The target is an acetyltransferase (GNAT) family protein from Ferrithrix thermotolerans: MKVCPSCVGCENESQADLIEEFNPEFPPEFLPDLRREMRLELLRSRGGPELLEEIEHRNSTGTLSDGLFGFYWAYHMVPVGFVVGEFVKAGASCVVSELFVSEKYRRLGGGGDLLQAVIDLATAKGCKALEVSVLPGDRASKSIMESYGLKARAIVMQLLLS

The starting nanobody, numbered sequentially along its chain: QVQLQESGGGLVQPGGSLRLSCAASGDTSDIIVSGWYRQSPGKQRELVATIPDDPSINHVYSVKGRFTISRENAKNAWYLQMNSLKPEDTGVYYCHAALSDGSESWGQGTQVTVSS

Here is the predicted structure of the unmutated complex.
Amino acid sequence: MKVCPSCVGCENESQADLIEEFNPEFPPEFLPDLRREMRLELLRSRGGPELLEEIEHRNSTGTLSDGLFGFYWAYHMVPVGFVVGEFVKAGASCVVSELFVSEKYRRLGGGGDLLQAVIDLATAKGCKALEVSVLPGDRASKSIMESYGLKARAIVMQLLLS
Amino acid sequence: QVQLQESGGGLVQPGGSLRLSCAASGDTSDIIVSGWYRQSPGKQRELVATIPDDPSINHVYSVKGRFTISRENAKNAWYLQMNSLKPEDTGVYYCHAALSDGSESWGQGTQVTVSS
């Protein structure tokens, strides 16, 4: 007896798990709550405050980019993850600025699904490269990125001078 | 290991209301999403409503505006308020919990029948 696993090839299976595109200029009502959770986590992480400053600076510049996109991940129709990115260099590159999954909902595959949605979009748009920053010590995120074919290009070394 | 028990189902006339209850016991701290599903005769089981266990997430889902899910944290219980019921709402209603390890728990189901 060959039984199709519920996770592969069965259109009847998951009505509880979805990825939806959104326009970051008109974000879903729940996005601020997820961003607040991400902000709190970044403030506790090595390198996180610096990355958070970058994210907030980019977001505060208003309508600078016409290449912004977003996706959210809903687990059992509860939105618990999102990604925001931007097409840059006249569409030759795609940069992910935010990729977050609420802590209680990690390791359920949503982060990878969000990354795949970005890969699919960037491929359809003809991008030559997709870039995502990963914090030092975040081995789980690095491992997920590598399983999707991303490779580390460089490490930023920093010395703060008084 | 979470056990779920539904109550509140029954027979109701069109336009009536019912409130379903789900009581959870066992390792209830592992619940991350609480919900309700239904299965009508000859159809697949479908999602009716969900509510996150995380109070910082303020978004709930309901398939119909006349159905409202709510949660009572202190009692490990959640509810489905169904108003303006129609014959198409007839079916078996299951409470459901998704757990932090990706597993799910289901109640045995409670019959809701809407008939004139």

Every structure here is computed, and every binding outcome is a prediction drawn from those structures rather than a measurement.

We begin in the binder's CDR2 with D54->H, which, per the model, probably gives a large boost in affinity. With aspartate, the nanobody has no dependable placement on the target. With histidine it settles, and H54 hydrogen bonds to the target's E37 and S102 while resting against K104 and Y105. A likely reason is that aspartate would be repelled by E37, whereas histidine can donate a hydrogen bond to it. This becomes the best design so far.

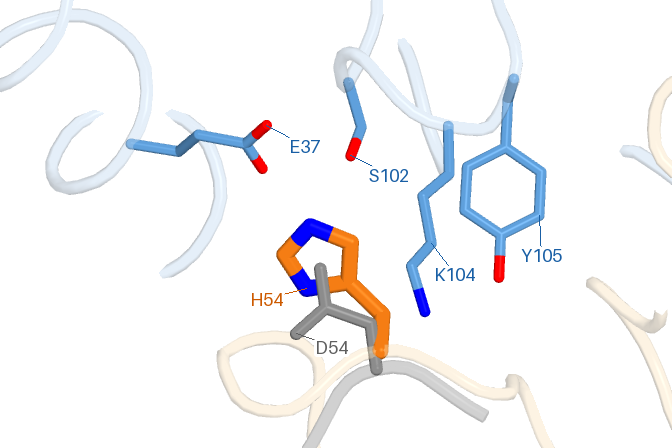
D54->H, with the old side chain in gray, the new one in orange, and the target's E37, S102, K104 and Y105 in blue. Here and below, any dashes link polar atoms that lie close in one sampled model; the description keeps to bonds found in a majority of the models.

Following A98->V + S100->R, both in CDR3, predicted binding is enhanced. Alanine met only the target's Y75, and valine reaches H76 as well. Serine grazed the target's L108, while arginine lies near K104, an unpromising pairing of like charges. The binder's I32 and V33 also lose touch with Y75, and its H96 with H76. Valine's extra nonpolar surface may help, but we cannot divide the credit. Both replacements carry forward.

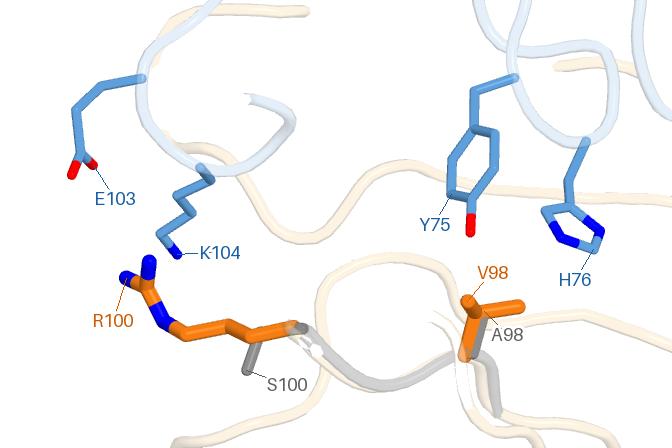
A98->V + S100->R near the target's Y75, H76, E103 and K104, with the old binder superimposed on the new pose.

Judged against the best design so far, the H54->D + V98->L variant has a far looser predicted hold. No convincing complex forms, so we can no longer count on H54's bonds to the target's E37 and S102, or V98's contact with Y75 and H76. The return of aspartate fits what we saw in the first step, though leucine may contribute too. We keep H54 and V98.

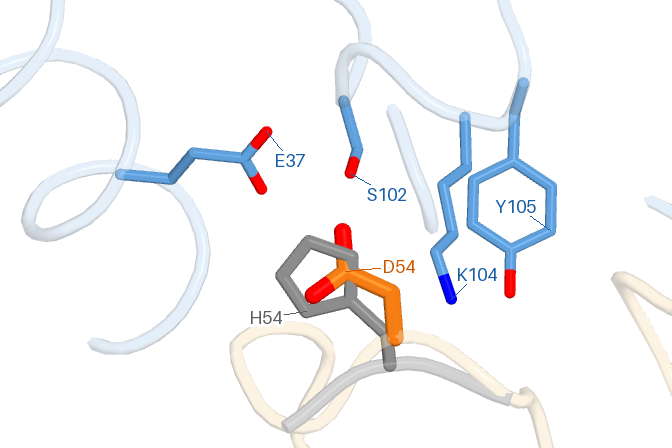
H54->D beside the target's E37, S102, K104 and Y105, with the variant overlaid on the earlier pose.

According to the prediction, H54->W + N58->S, both in CDR2, binds far worse than the best design so far. Tryptophan still leans on the target's K104, but the bonds to E37 and S102 and the contact with Y105 disappear. S58 hydrogen bonds to the target's D33, as N58 did through its backbone, while the binder's D53 loses its backbone bond to K104. A bigger ring seems a poor substitute for histidine's polar atoms, although serine is not tested alone. Neither is kept.

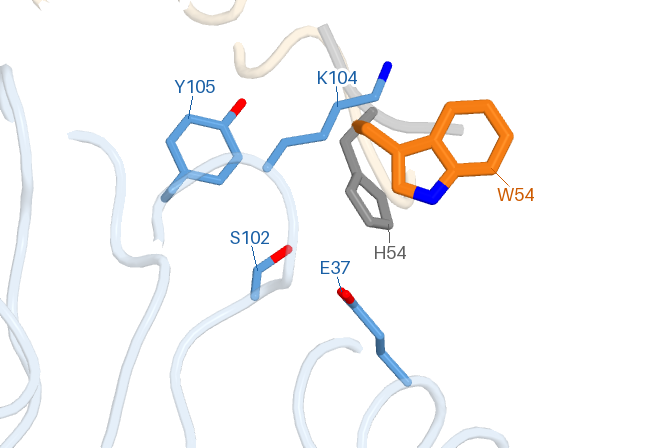
H54->W with the target's E37, S102, K104 and Y105.

The model suggests that P52->T + I57->L, again in CDR2, leaves affinity higher than before. Threonine sits against the target's V78, as proline did. Isoleucine touched L34 on a target helix, and leucine covers D33 too. Over in CDR1, I31 gains a backbone bond to the target's K104, and I32 now meets Y75 and K104. In exchange, the binder's D53 and N58 give up backbone bonds to Y105 and D33. The loops may be seating better overall, through either replacement or both. This is now the best design so far.

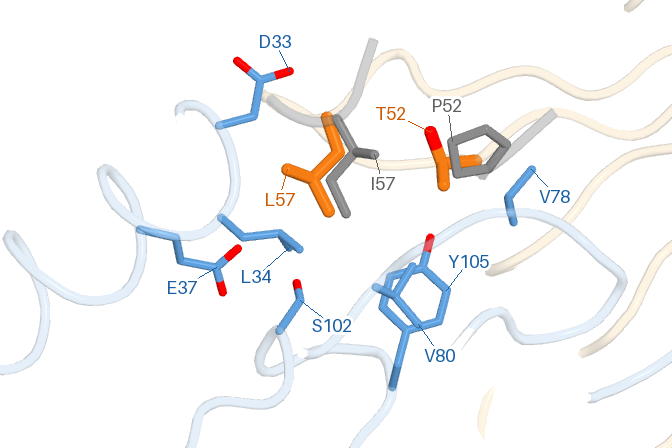
P52->T + I57->L among the target's D33, L34, E37, V78, V80, S102 and Y105.

Relative to that design, V33->I + E104->W greatly weakens the predicted association. In CDR1, isoleucine keeps valine's contacts with the target's Y75 and V78 and adds Y105. In CDR3, the binder's E104 only brushed H76, and tryptophan finds no lasting partner. The nanobody shifts: its T50 reaches V78 and its D53 forms a salt bridge with K104, but I31 and I32 lose the contacts they have just gained. New contacts need not mean a better fit, and we leave both replacements behind.

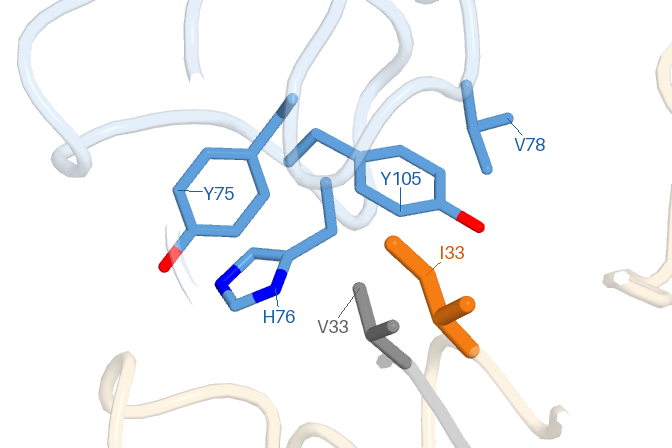
V33->I with the target's Y75, H76, V78 and Y105.

Per the model, I31->V + V33->P in CDR1 probably lowers affinity sharply. Before, I31 bonded through its backbone to the target's K104, and V33 lay against Y75 and V78. Now the binder has no reliable position. Proline restricts the backbone and removes an amide hydrogen, so it may distort this loop, though the shorter residue at 31 could also matter. The pair is dropped.

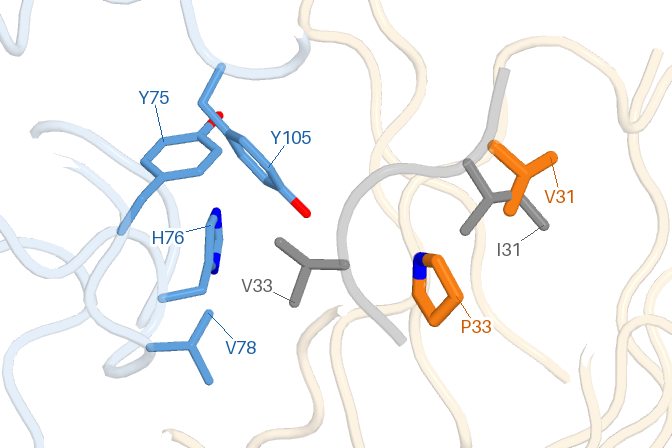
I31->V + V33->P near the target's Y75, H76, V78 and Y105, with the variant overlaid on the earlier pose.

Following I31->L + L57->R, predicted binding is greatly reduced. The model cannot place this variant with confidence, leaving I31's backbone bond to the target's K104 and L57's contacts with D33 and L34 without clear counterparts. Arginine might look attractive beside the acidic D33, but the nonpolar L34 plausibly prefers leucine. With position 31 changing too, that remains an inference. Neither replacement stays.

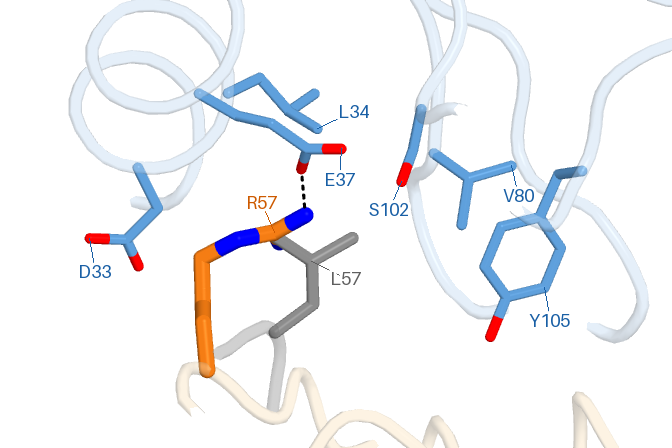
L57->R with the target's D33, L34, E37, V80, S102 and Y105.

Judged against the best design so far, T52->S + V98->F is expected to grip far more loosely, and it yields no trustworthy pose. Serine lacks a methyl group that threonine could offer the target's V78. Phenylalanine puts a large ring where valine fitted against Y75 and H76. Both enlargements of V98 have now accompanied large losses, which hints at limited room, but neither comes alone. We retain T52 and V98.

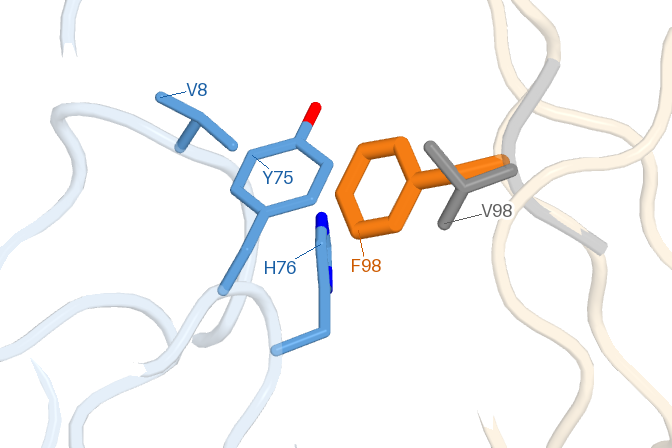
V98->F near the target's V8, Y75 and H76, with the variant overlaid on the earlier pose.

According to the prediction, H59->R + R100->Y binds far worse, with no settled arrangement on the target. In the best design so far, CDR2's H59 nestles against the target's F30, L34 and P79, and hydrogen bonds to D33 and the backbone of P79. R100, in this design, forms a salt bridge with E103 and lies along K104. A flexible arginine probably cannot copy histidine's compact fit, and tyrosine cannot supply the positive charge. Both are discarded.

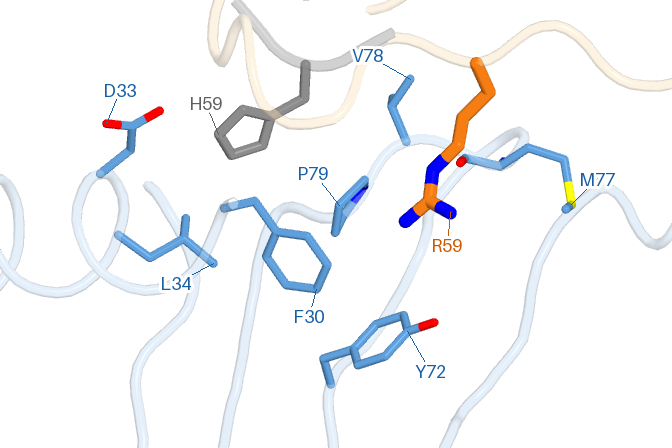
H59->R among the target's F30, D33, L34, V78 and P79, with the variant overlaid on the earlier pose.

The model suggests that D53->Y + E104->M leaves affinity far lower than before, and the binder's position becomes uncertain. D53 in CDR2 made a backbone bond to the target's K104, which tyrosine could in principle make too, and the binder's E104 hardly met H76. These contacts do not explain so large a loss. We keep both acidic residues.

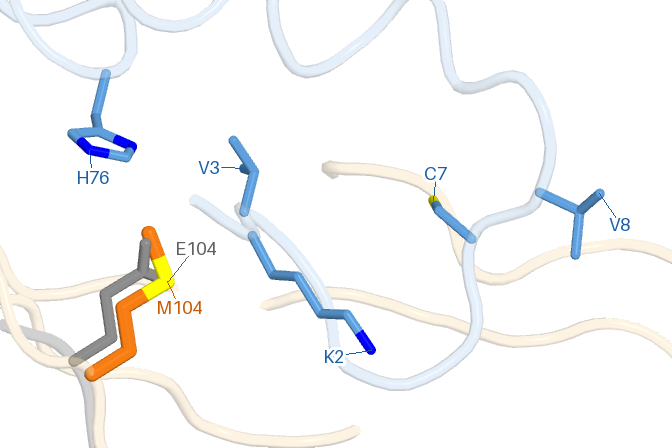
E104->M with the target's K2, V3, C7, V8 and H76.

Relative to the best design so far, I31->T + P55->L substantially weakens the computed association. Threonine preserves the backbone bond to the target's K104. P55 in CDR2 only skimmed that lysine, and leucine makes no persistent contact. So little changes at the interface that the cause is unclear; perhaps these side chains help shape their own loops. The variant is set aside.

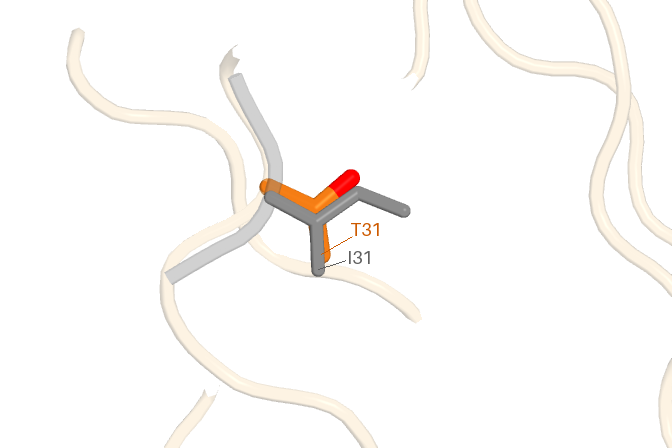
I31->T, with no target residue near enough to be drawn.

Per the model, I51->L + R100->K probably lowers affinity by a wide margin, and no credible pose emerges. Both replacements look conservative. I51 in CDR2 had only marginal contact with the target's V78, and lysine keeps the charge that R100 presented to E103. Arginine's reach and flat guanidinium group may matter beyond charge, or leucine may disturb CDR2. Neither goes forward.

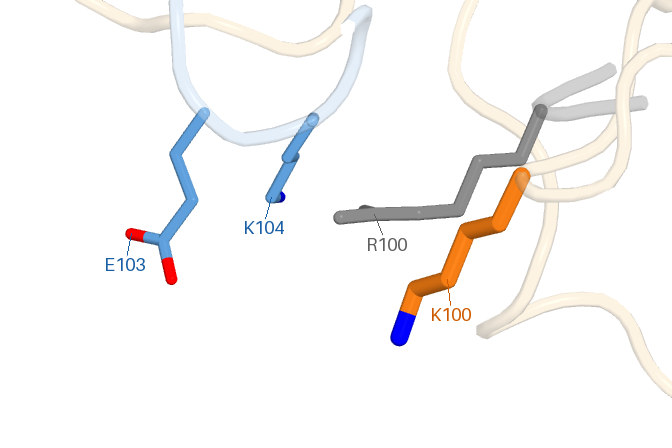
R100->K with the target's E103 and K104.

Following D53->E + R100->E, predicted binding drops steeply, and the complex is again poorly defined. Position 53, which bonded to the target's K104 through its backbone, keeps its charge but grows longer. Position 100 reverses its charge, so the salt bridge with the target's E103 would turn into repulsion. That is a plausible cause, though not an isolated one. We stay with D53 and R100.

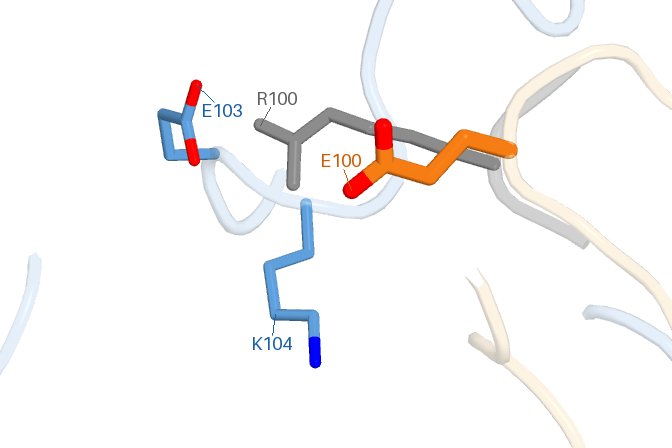
R100->E near the target's E103 and K104, with the variant overlaid on the earlier pose.

Judged against the best design so far, the E104->L variant has a far looser predicted hold, with no dependable binding position. Here a single replacement is responsible, yet the glutamate's faint contact with the target's H76 does not explain it. Tryptophan, methionine and leucine all remove a charge from this spot, so glutamate may support CDR3's shape or the wider electrostatics. This position alone might also account for the two earlier losses involving it. The binder keeps E104.

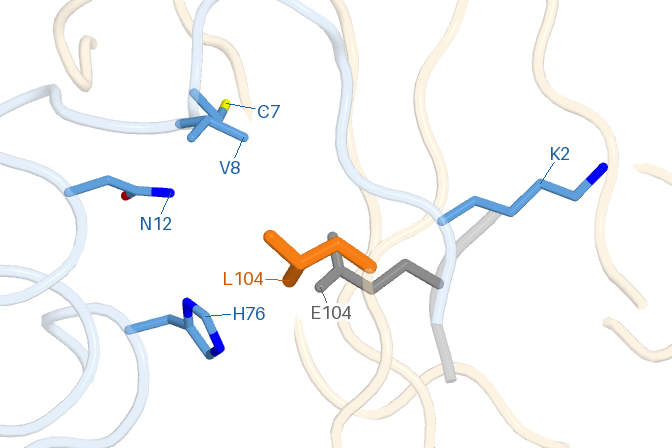
E104->L with the target's K2, C7, V8, N12 and H76.

According to the prediction, T52->L + D101->F binds far worse than the best design so far. Leucine extends threonine's contact with the target's V78 to V80 and Y105. In CDR3, aspartate grazed L108, while phenylalanine lies against the target's R107. The binder's D53 regains a backbone bond to Y105, but CDR1 pays: I31 loses its bond to K104, I32 leaves Y75, and V33 leaves V78. The added bulk may push that loop out of place, and we take neither replacement.

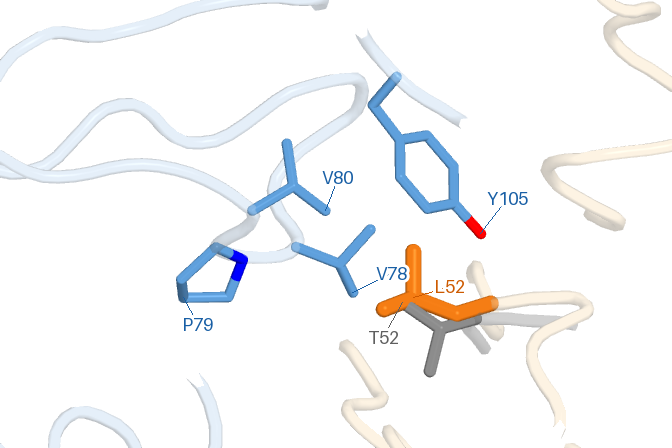
T52->L with the target's V78, P79, V80 and Y105.

The model suggests that L57->M + H59->Y leaves affinity far lower than before, without a reliable pose. Both positions faced the target's D33 and L34, and H59 also engaged F30 and P79. Methionine is more flexible than leucine, and tyrosine is longer than histidine, with differently placed polar atoms. Either could spoil a close fit, so L57 and H59 remain.

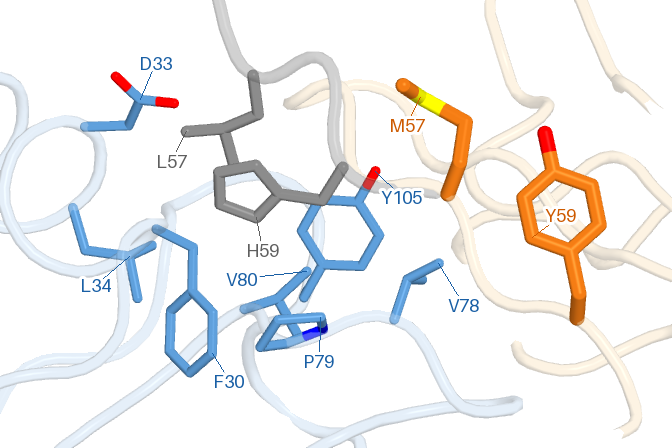
L57->M + H59->Y near the target's F30, D33, L34 and P79, with the variant overlaid on the earlier pose.

The best design overall comes from the fifth step and carries P52->T + D54->H + I57->L + A98->V + S100->R. It has a confidently modelled interface and is predicted to bind far better than the start.

Its sequence is: QVQLQESGGGLVQPGGSLRLSCAASGDTSDIIVSGWYRQSPGKQRELVATITDHPSLNHVYSVKGRFTISRENAKNAWYLQMNSLKPEDTGVYYCHAVLRDGSESWGQGTQVTVSS

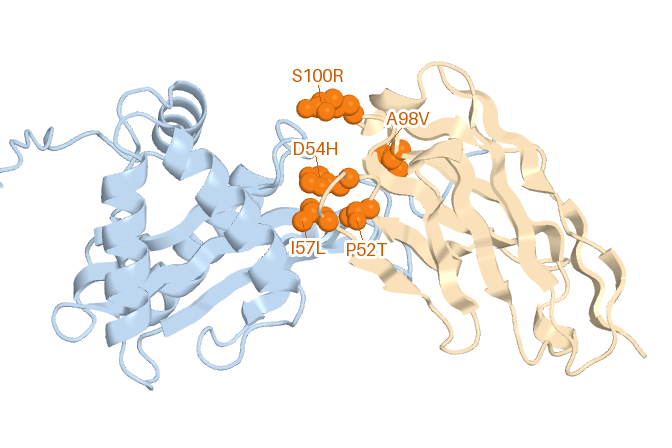
The whole final complex, with the target in pale blue, the binder in pale orange, and the side chains that differ from the start as orange spheres.

So what does this target want? The predictions most clearly favor histidine at binder position 54, bonding to the target's E37 and S102. Alongside it, they favor a nonpolar L57 against the helix at D33 and L34, and a compact, hydrogen-bonding H59 between that helix and P79. The target's Y75, H76 and V78 appear to suit modest side chains, here the binder's V33, T50, T52 and V98. Its K104 and Y105 take backbone bonds from the binder's I31, I32 and D53, and its E103 pairs with R100. From the framework, L47 and Y61 rest on the target's M77, and W106 on C4.

The predictions argue against aspartate at binder position 54 and against exchanging the binder's E104 for a hydrophobic residue, however peripheral it looks. More tentatively, since these replacements come in pairs, they disfavor extra bulk at 52, 54, 59 or 98, an acid at 100, and changes that unseat CDR1.